# Substitutions in a minibinder against a bacterial imine deaminase

A lone tryptophan, the only one in the target's sequence, sits at the edge of a site built from helices, strands and glutamate-bearing loops. The target is a reactive intermediate/imine deaminase from Microbacteriaceae, and the binder is a helical protein of 66 residues. Every structure and binding verdict here comes from computation, not experiment.

Target: MTGPDRSGRPEAVLRRIPAEAEADALSADAVVVAGTVYSTVIPTDEHDELAGSTIESQAEQAIANLDAVLRSAGSDLASIAHLTIHLTDISRDRAGFNAVYREWFPSDRVPVRCAVGVAALARPGMLVELTAIAAVTAPSGR

Starting binder: TLARFKRELARLVDAGDEEAAEELIDEYLDTHPDFVTKYFRRYYANNPNSPFYKAYRAVMERRARQ

Modelled complex:
Amino acid sequence: MTGPDRSGRPEAVLRRIPAEAEADALSADAVVVAGTVYSTVIPTDEHDELAGSTIESQAEQAIANLDAVLRSAGSDLASIAHLTIHLTDISRDRAGFNAVYREWFPSDRVPVRCAVGVAALARPGMLVELTAIAAVTAPSGR
Amino acid sequence: TLARFKRELARLVDAGDEEAAEELIDEYLDTHPDFVTKYFRRYYANNPNSPFYKAYRAVMERRARQ
């Protein structure tokens, strides 16, 4: 007998966003499991192109993309537990990123966060990528 | 821009301003129709009770009657 949980607890269920993967997809936009949302976003615009060449334009787009995907999962920016900020040039771009960040994250609702410099990101000219772990806020609180 | 669309839509939905949310979606359907429809299908097709999706559906139903 395998899996003899007499408490009747279900096995872990992952909910993917989108629910149906596109052909050749390597990642979901978000995964929800046990009331927790996992997501990573890049600063792509309506044309699937990087949003400008400055850290300010890319940060604005990446944070907006993150809030949108989190809200589709029943979460939002205020519900982020942990945020990792990957910068291709942290010494140049940390201050510009933080200036945009403050417009989106009021001081009484900030996540645990880590900003790291990385050698490169997946697209040429991409300055920032965001990884978030967030709580589902509406129905998970049951 | 798309960042502005996402930020403003979230603000209007949070405020409960359904009419303004619909007007914003309607405006962006005029300028970026393929993106807007793909965005709502991708993120909200399986979440019909979301106020985001309800606003989108109201606009699409109104447009279908025109």

Each variant is built on the parent, the best design so far, and compared with it. Headings name binder residues, and target residues are always identified as such.

## Tryptophan in place of Tyr44

Problem: This variant is claimed to bind better than the parent. Agree or disagree?

Solution: Disagree; it is predicted to bind worse. Tyr44, in the binder's third helix, rests against target Ser72. The variant cannot be placed reliably on the target, so its contacts are unknown, but the larger indole may fit poorly here.

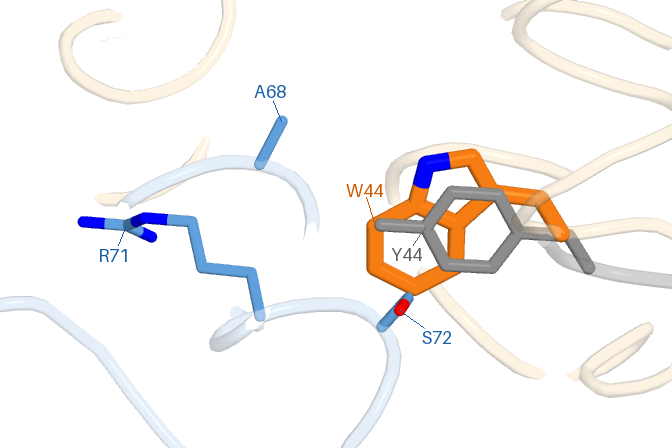
Tryptophan in place of Tyr44 near target Ala68, Arg71 and Ser72, with the old side chain gray, the new one orange and target residues blue. The close-ups each come from a single predicted structure, whose polar contacts are dashed; the description keeps to bonds found in a majority of the models.

## Tyrosine in place of Lys38

Problem: Characterise the binding outcome of this substitution.

Solution: Predicted binding is greatly impaired, and no dependable pose emerges. Lys38, also in the third helix, only grazes target Glu22. So slight a contact hardly explains the loss, though the positive charge may matter at a distance.

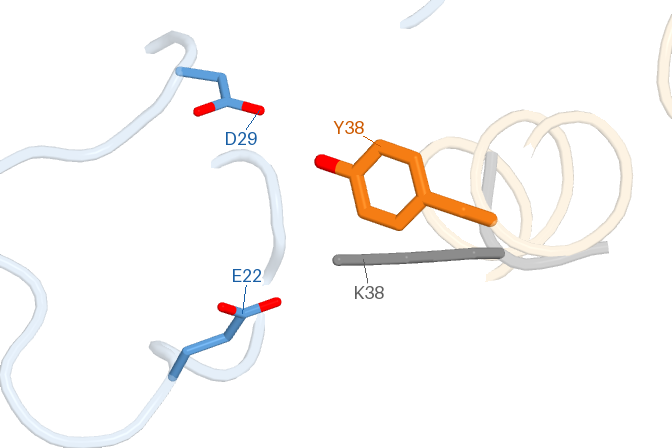
Tyrosine in place of Lys38, overlaid on the parent's pose, with target Glu22 and Asp29.

## Aspartate in place of Arg7, lysine in place of His32, valine in place of Tyr43

Problem: Would ordering this variant give me a better binder?

Solution: No, a far worse one is expected, with an uncertain pose. In the first helix, Arg7 forms a salt bridge with target Glu60 and lies against target Trp104. Loop residue His32 hydrogen-bonds to target Glu46. Tyr43 packs against target Ile17, Asp29, Val69 and Ser72 and hydrogen-bonds to that aspartate. Charge repulsion from Asp7 and the short reach of Val43 are plausible causes, but cannot be separated.

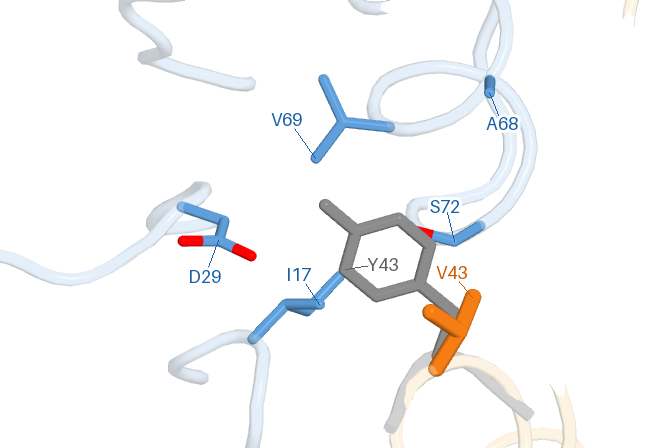
Valine in place of Tyr43, overlaid on the parent's pose, with target Ile17, Asp29, Val69 and Ser72.

## Asparagine in place of Leu2, histidine in place of Ala10, asparagine in place of Phe35

Problem: Do these substitutions reduce affinity?

Solution: Yes, predicted affinity falls. In the parent, Leu2 touches target Asp45 and Glu46, Ala10 touches target Arg71, and Phe35 covers target Glu46. Each nonpolar side chain becomes polar, which may spoil the packing, but without a trustworthy pose none can be singled out.

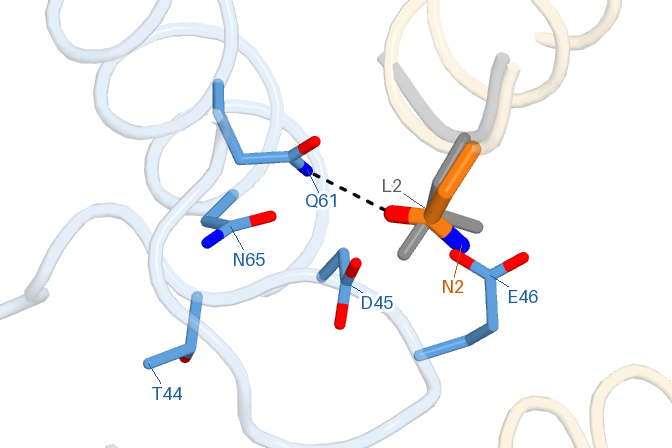
Asparagine in place of Leu2, with target Asp45, Glu46 and Gln61.

## Glutamine in place of Arg7

Problem: Does this substitution help or hurt?

Solution: It hurts badly in the prediction, leaving no reliable pose. Neutral, shorter glutamine cannot form the salt bridge to target Glu60 and offers less surface to target Trp104. Since this substitution stands alone, it suggests that arginine's charge and reach matter.

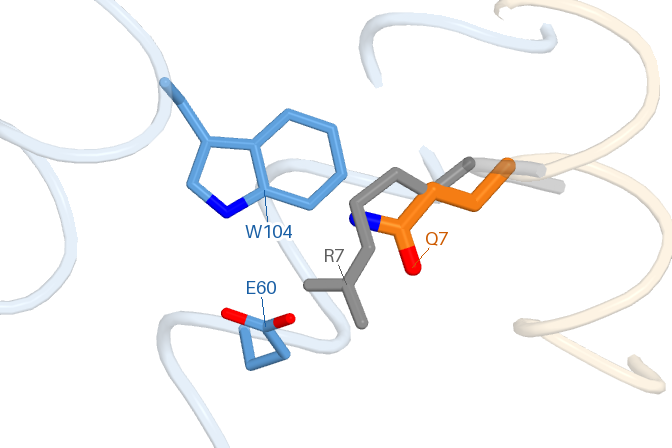
Glutamine in place of Arg7, with target Glu60 and Trp104.

## Phenylalanine in place of Arg7, glutamate in place of Ala10, valine in place of Arg42

Problem: Does this combination favour binding or disfavour it?

Solution: The model disfavours it and finds no convincing pose. Arg42, in the third helix, packs against target Pro18 and forms salt bridges with target Glu22 and Asp29. Both arginines give way to uncharged residues, and any attraction between Glu10 and target Arg71 apparently fails to compensate.

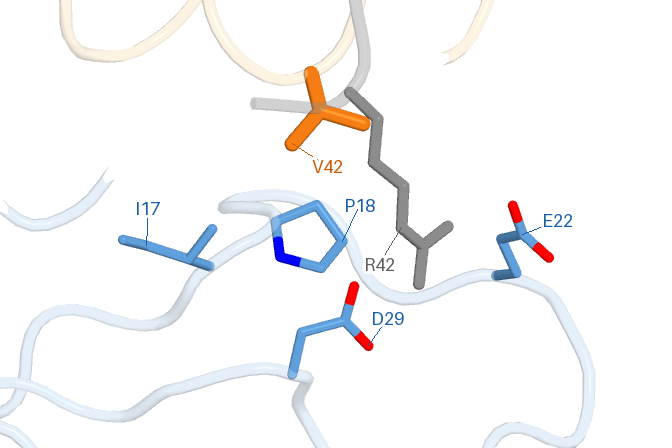
Valine in place of Arg42, overlaid on the parent's pose, with target Pro18, Glu22 and Asp29.

## Glutamine in place of Lys38

Problem: This variant is claimed to outdo the parent. Agree or disagree?

Solution: Disagree; computed binding is worse and the pose unsettled. Glutamine costs less than tyrosine does, but both remove a positive charge near target Glu22. That hints at an electrostatic role for Lys38 despite its marginal contact.

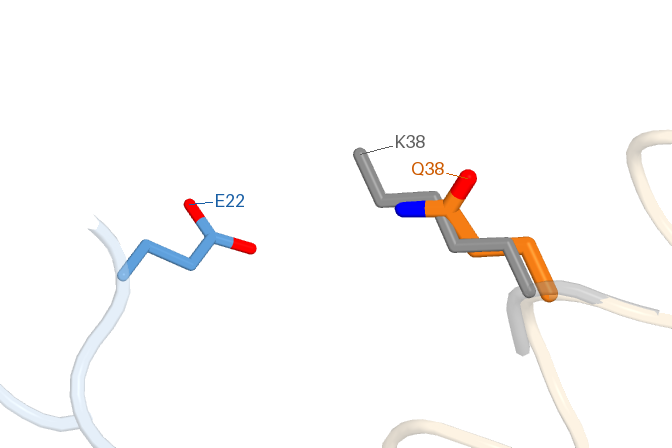
Glutamine in place of Lys38, with target Glu22.

## Tryptophan in place of Phe35

Problem: Characterise this variant's binding.

Solution: Predicted binding is about unchanged. From the third helix, Trp35 lies against target Glu46 just as Phe35 does. Either flat ring seems able to cover the glutamate's side chain. With no gain, the parent keeps phenylalanine.

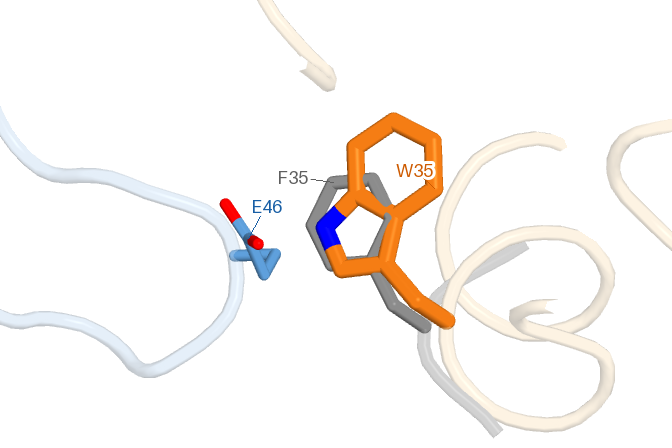
Tryptophan in place of Phe35, with target Glu46.

## Leucine in place of Phe35

Problem: Would ordering this variant get me a better binder?

Solution: No, it is predicted to be far worse, and its placement is doubtful. Leucine is hydrophobic too, but smaller and branched. The contact with target Glu46, or the binder's own packing, probably needs a broad ring.

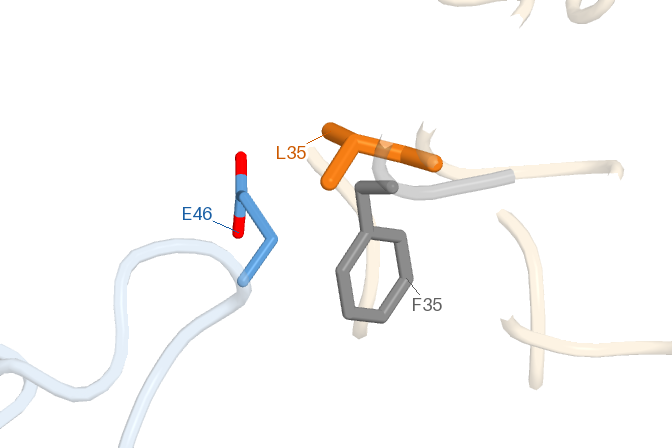
Leucine in place of Phe35, with target Glu46.

## Leucine in place of Ala3, asparagine in place of Lys6, valine in place of Asn46

Problem: Does this trio reduce affinity?

Solution: Yes, modelled affinity drops steeply, with no credible pose. Ala3 sits against target Glu60 and Gln61. Lys6 lies along target Ala64 and Ala68 and hydrogen-bonds to target Asn65, while the binder's loop residue Asn46 just brushes target Ala19. Leu3 may crowd the target and Asn6 may fall short of it, though neither is tested alone.

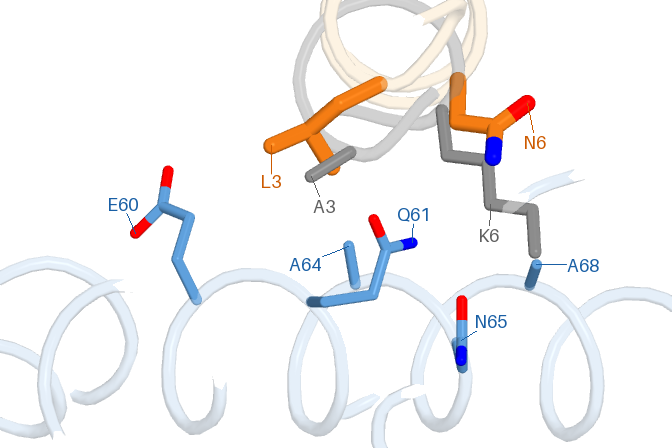
Leucine in place of Ala3 and asparagine in place of Lys6, with target Glu60, Gln61, Ala64, Asn65 and Ala68.

## Asparagine in place of Arg7, tryptophan in place of Tyr39, asparagine in place of Arg42

Problem: Do these substitutions help or hurt?

Solution: They are predicted to hurt severely, and the pose is unresolved. Asparagines cannot replace the salt bridges to target Glu60, Glu22 and Asp29, which is a likely cause. Tyr39 rests on target Ala68, and the effect of enlarging it cannot be read separately.

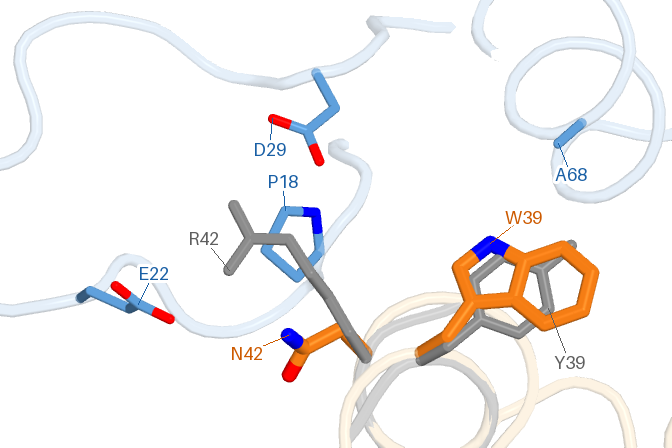
Asparagine in place of Arg42 and tryptophan in place of Tyr39, overlaid on the parent's pose, with target Pro18, Glu22, Asp29 and Ala68.

## Serine in place of Leu2

Problem: Does this substitution favour binding or disfavour it?

Solution: It strongly favours predicted binding. Leu2, at the start of the first helix, merely packs against target Asp45 and Glu46. Ser2 gives up the aspartate contact but stays against target Glu46, hydrogen-bonding to its side chain and backbone and to target Gln61. The serine's own backbone takes part too. A small hydroxyl seems well suited to this polar corner, whereas asparagine has appeared only alongside other substitutions. This variant becomes the parent.

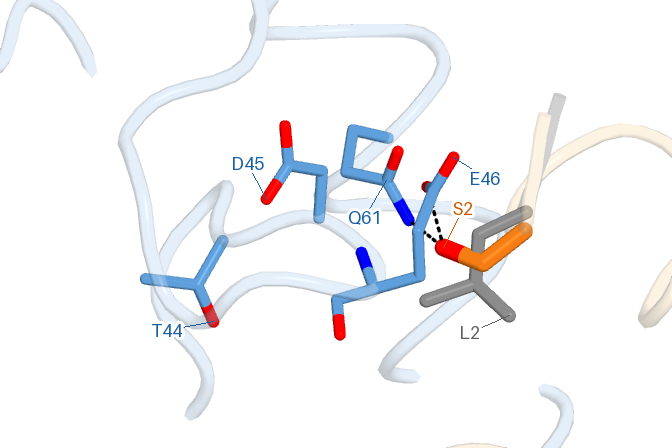
Serine in place of Leu2, with target Thr44, Asp45, Glu46 and Gln61.

## Histidine in place of Phe35, methionine in place of Arg42, arginine in place of Tyr44

Problem: This variant is claimed to beat the parent. Agree or disagree?

Solution: Disagree; it is expected to bind worse. His35 still touches target Glu46, but Arg44 makes no lasting contact. Met42 trades arginine's salt bridges for packing against target Ile17, Val69 and Ser72. Tyr43 shifts from target Ile17 and Asp29 to target Arg71. The binder's Arg41 now pairs with target Glu22, and its Asn46 gains a backbone hydrogen bond to target Arg15. These gains apparently do not repay the losses around target Asp29.

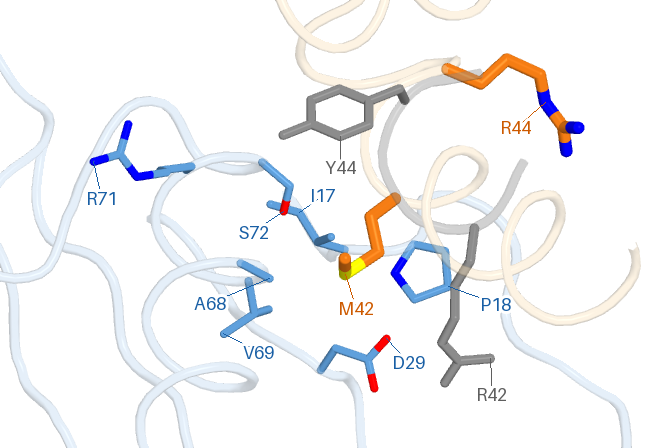
Methionine in place of Arg42 and arginine in place of Tyr44, with target Ile17, Asp29, Val69 and Ser72.

## Serine in place of Thr1, leucine in place of Lys6, glutamine in place of Asn47

Problem: Characterise the outcome of this combination.

Solution: Predicted binding improves. Ser1, like threonine, only skims target Glu46. Leu6 loses the hydrogen bond to target Asn65 but keeps the packing against target Ala64 and Ala68, a natural surface for a hydrophobic side chain. Loop residue Asn47 hardly reaches target Ser72, whereas the longer Gln47 hydrogen-bonds to its backbone and touches target Gly141. Tyr39 leaves target Ala68. The credit cannot be divided, and all three substitutions pass into the new parent.

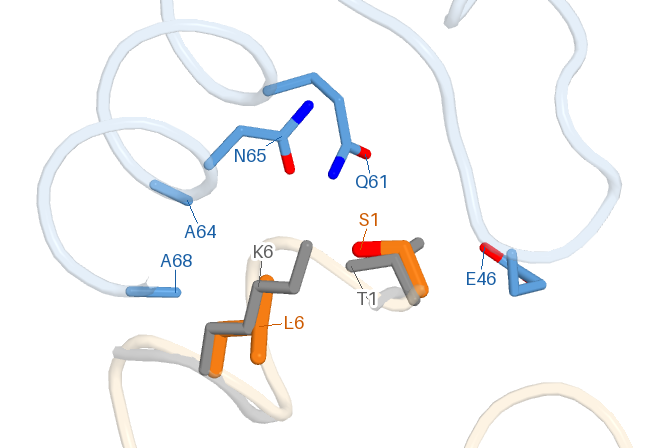
Leucine in place of Lys6 and serine in place of Thr1, with target Glu46, Ala64, Asn65 and Ala68.

## Lysine in place of Asp14

Problem: Would ordering this variant give me a better binder?

Solution: No, a worse one is predicted. Asp14, near the end of the first helix, forms a salt bridge with target Arg71. Lys14 holds no stable contact, presumably because like charges now face each other.

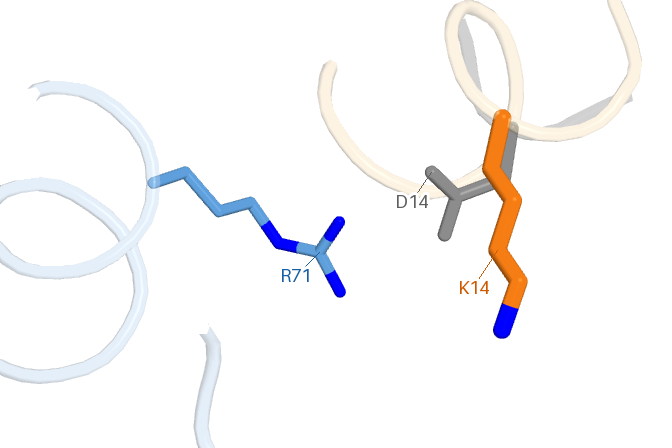
Lysine in place of Asp14, with target Arg71.

## Histidine in place of Arg7, valine in place of Pro48, leucine in place of Phe52

Problem: Does this set reduce affinity?

Solution: Yes, computed affinity falls sharply. His7 still meets target Trp104 but loses both the salt bridge to target Glu60 and this parent's hydrogen bond to the backbone of target Glu103. Loop residue Pro48 packs against target Arg142, and Phe52 in the fourth helix grazes target Arg71; neither replacement keeps its contact. The result fits the need for Arg7, though all three may contribute.

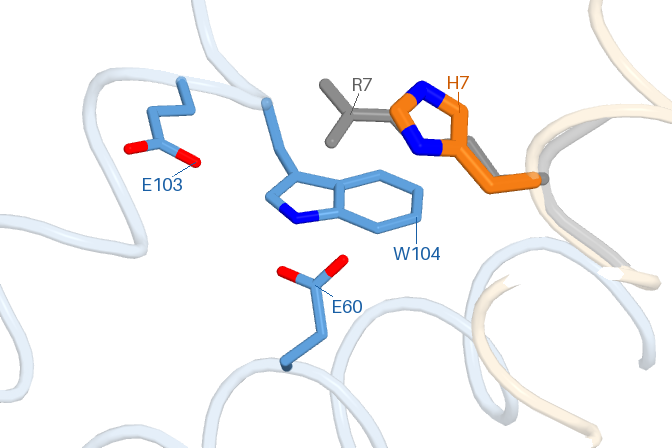
Histidine in place of Arg7, with target Glu60, Glu103 and Trp104.

## Tryptophan in place of Asp14, lysine in place of Arg42, glycine in place of Gln47

Problem: Does this combination help or hurt?

Solution: It hurts predicted binding greatly. Trp14 exchanges the salt bridge to target Arg71 for packing against target Arg142. Lys42 retains target Pro18 and Asp29 but loses target Glu22, perhaps because an amine spans less than a guanidinium group. Gly47 loses glutamine's contacts with target Ser72 and Gly141. The losses probably add up.

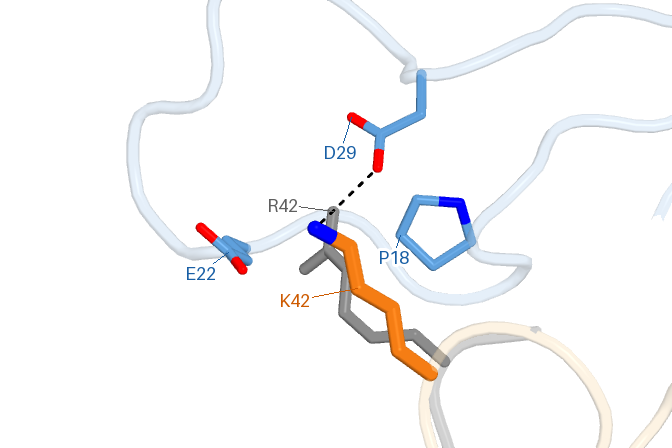
Lysine in place of Arg42, with target Pro18, Glu22 and Asp29.

## What this target wants from a binder

The best design carries Ser1, Ser2, Leu6 and Gln47. It is predicted to bind far better than the starting binder, and its interface is modelled with confidence.

Final binder: SSARFLRELARLVDAGDEEAAEELIDEYLDTHPDFVTKYFRRYYANQPNSPFYKAYRAVMERRARQ

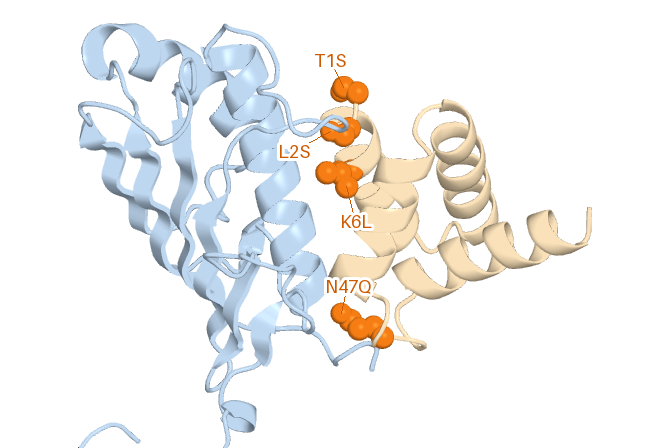
The whole final complex, with the target pale blue, the binder pale orange and side chains that differ from the start as orange spheres.

The predictions favour matched charges: Arg7 against target Glu60 and Trp104, Asp14 against target Arg71, and Arg42 between target Glu22 and Asp29. Lys38 is also worth keeping, despite its slight contact.

Around target Glu46, they favour a small hydrogen-bonding serine at binder position 2 and a broad aromatic ring at 35. Along the target helix running from Glu60 to Ser72, the best design places small alanines at 3 and 10, leucine at 6, and tyrosines at 43 and 44. Its Gln47 reaches the backbone of target Ser72, while Pro48, Asn49 and Ser50 hold the target's tail, Gly141 and Arg142, partly through backbone hydrogen bonds. Apart from Tyr44, these helix and tail preferences rest on grouped substitutions or modelled contacts alone.

The predictions argue against removing the positive charge at binder positions 7 or 38, reversing the charge at 14, or putting leucine at 35 or tryptophan at 44. Replacing Arg42 or Tyr43 also looks risky, though each is tested only in combination.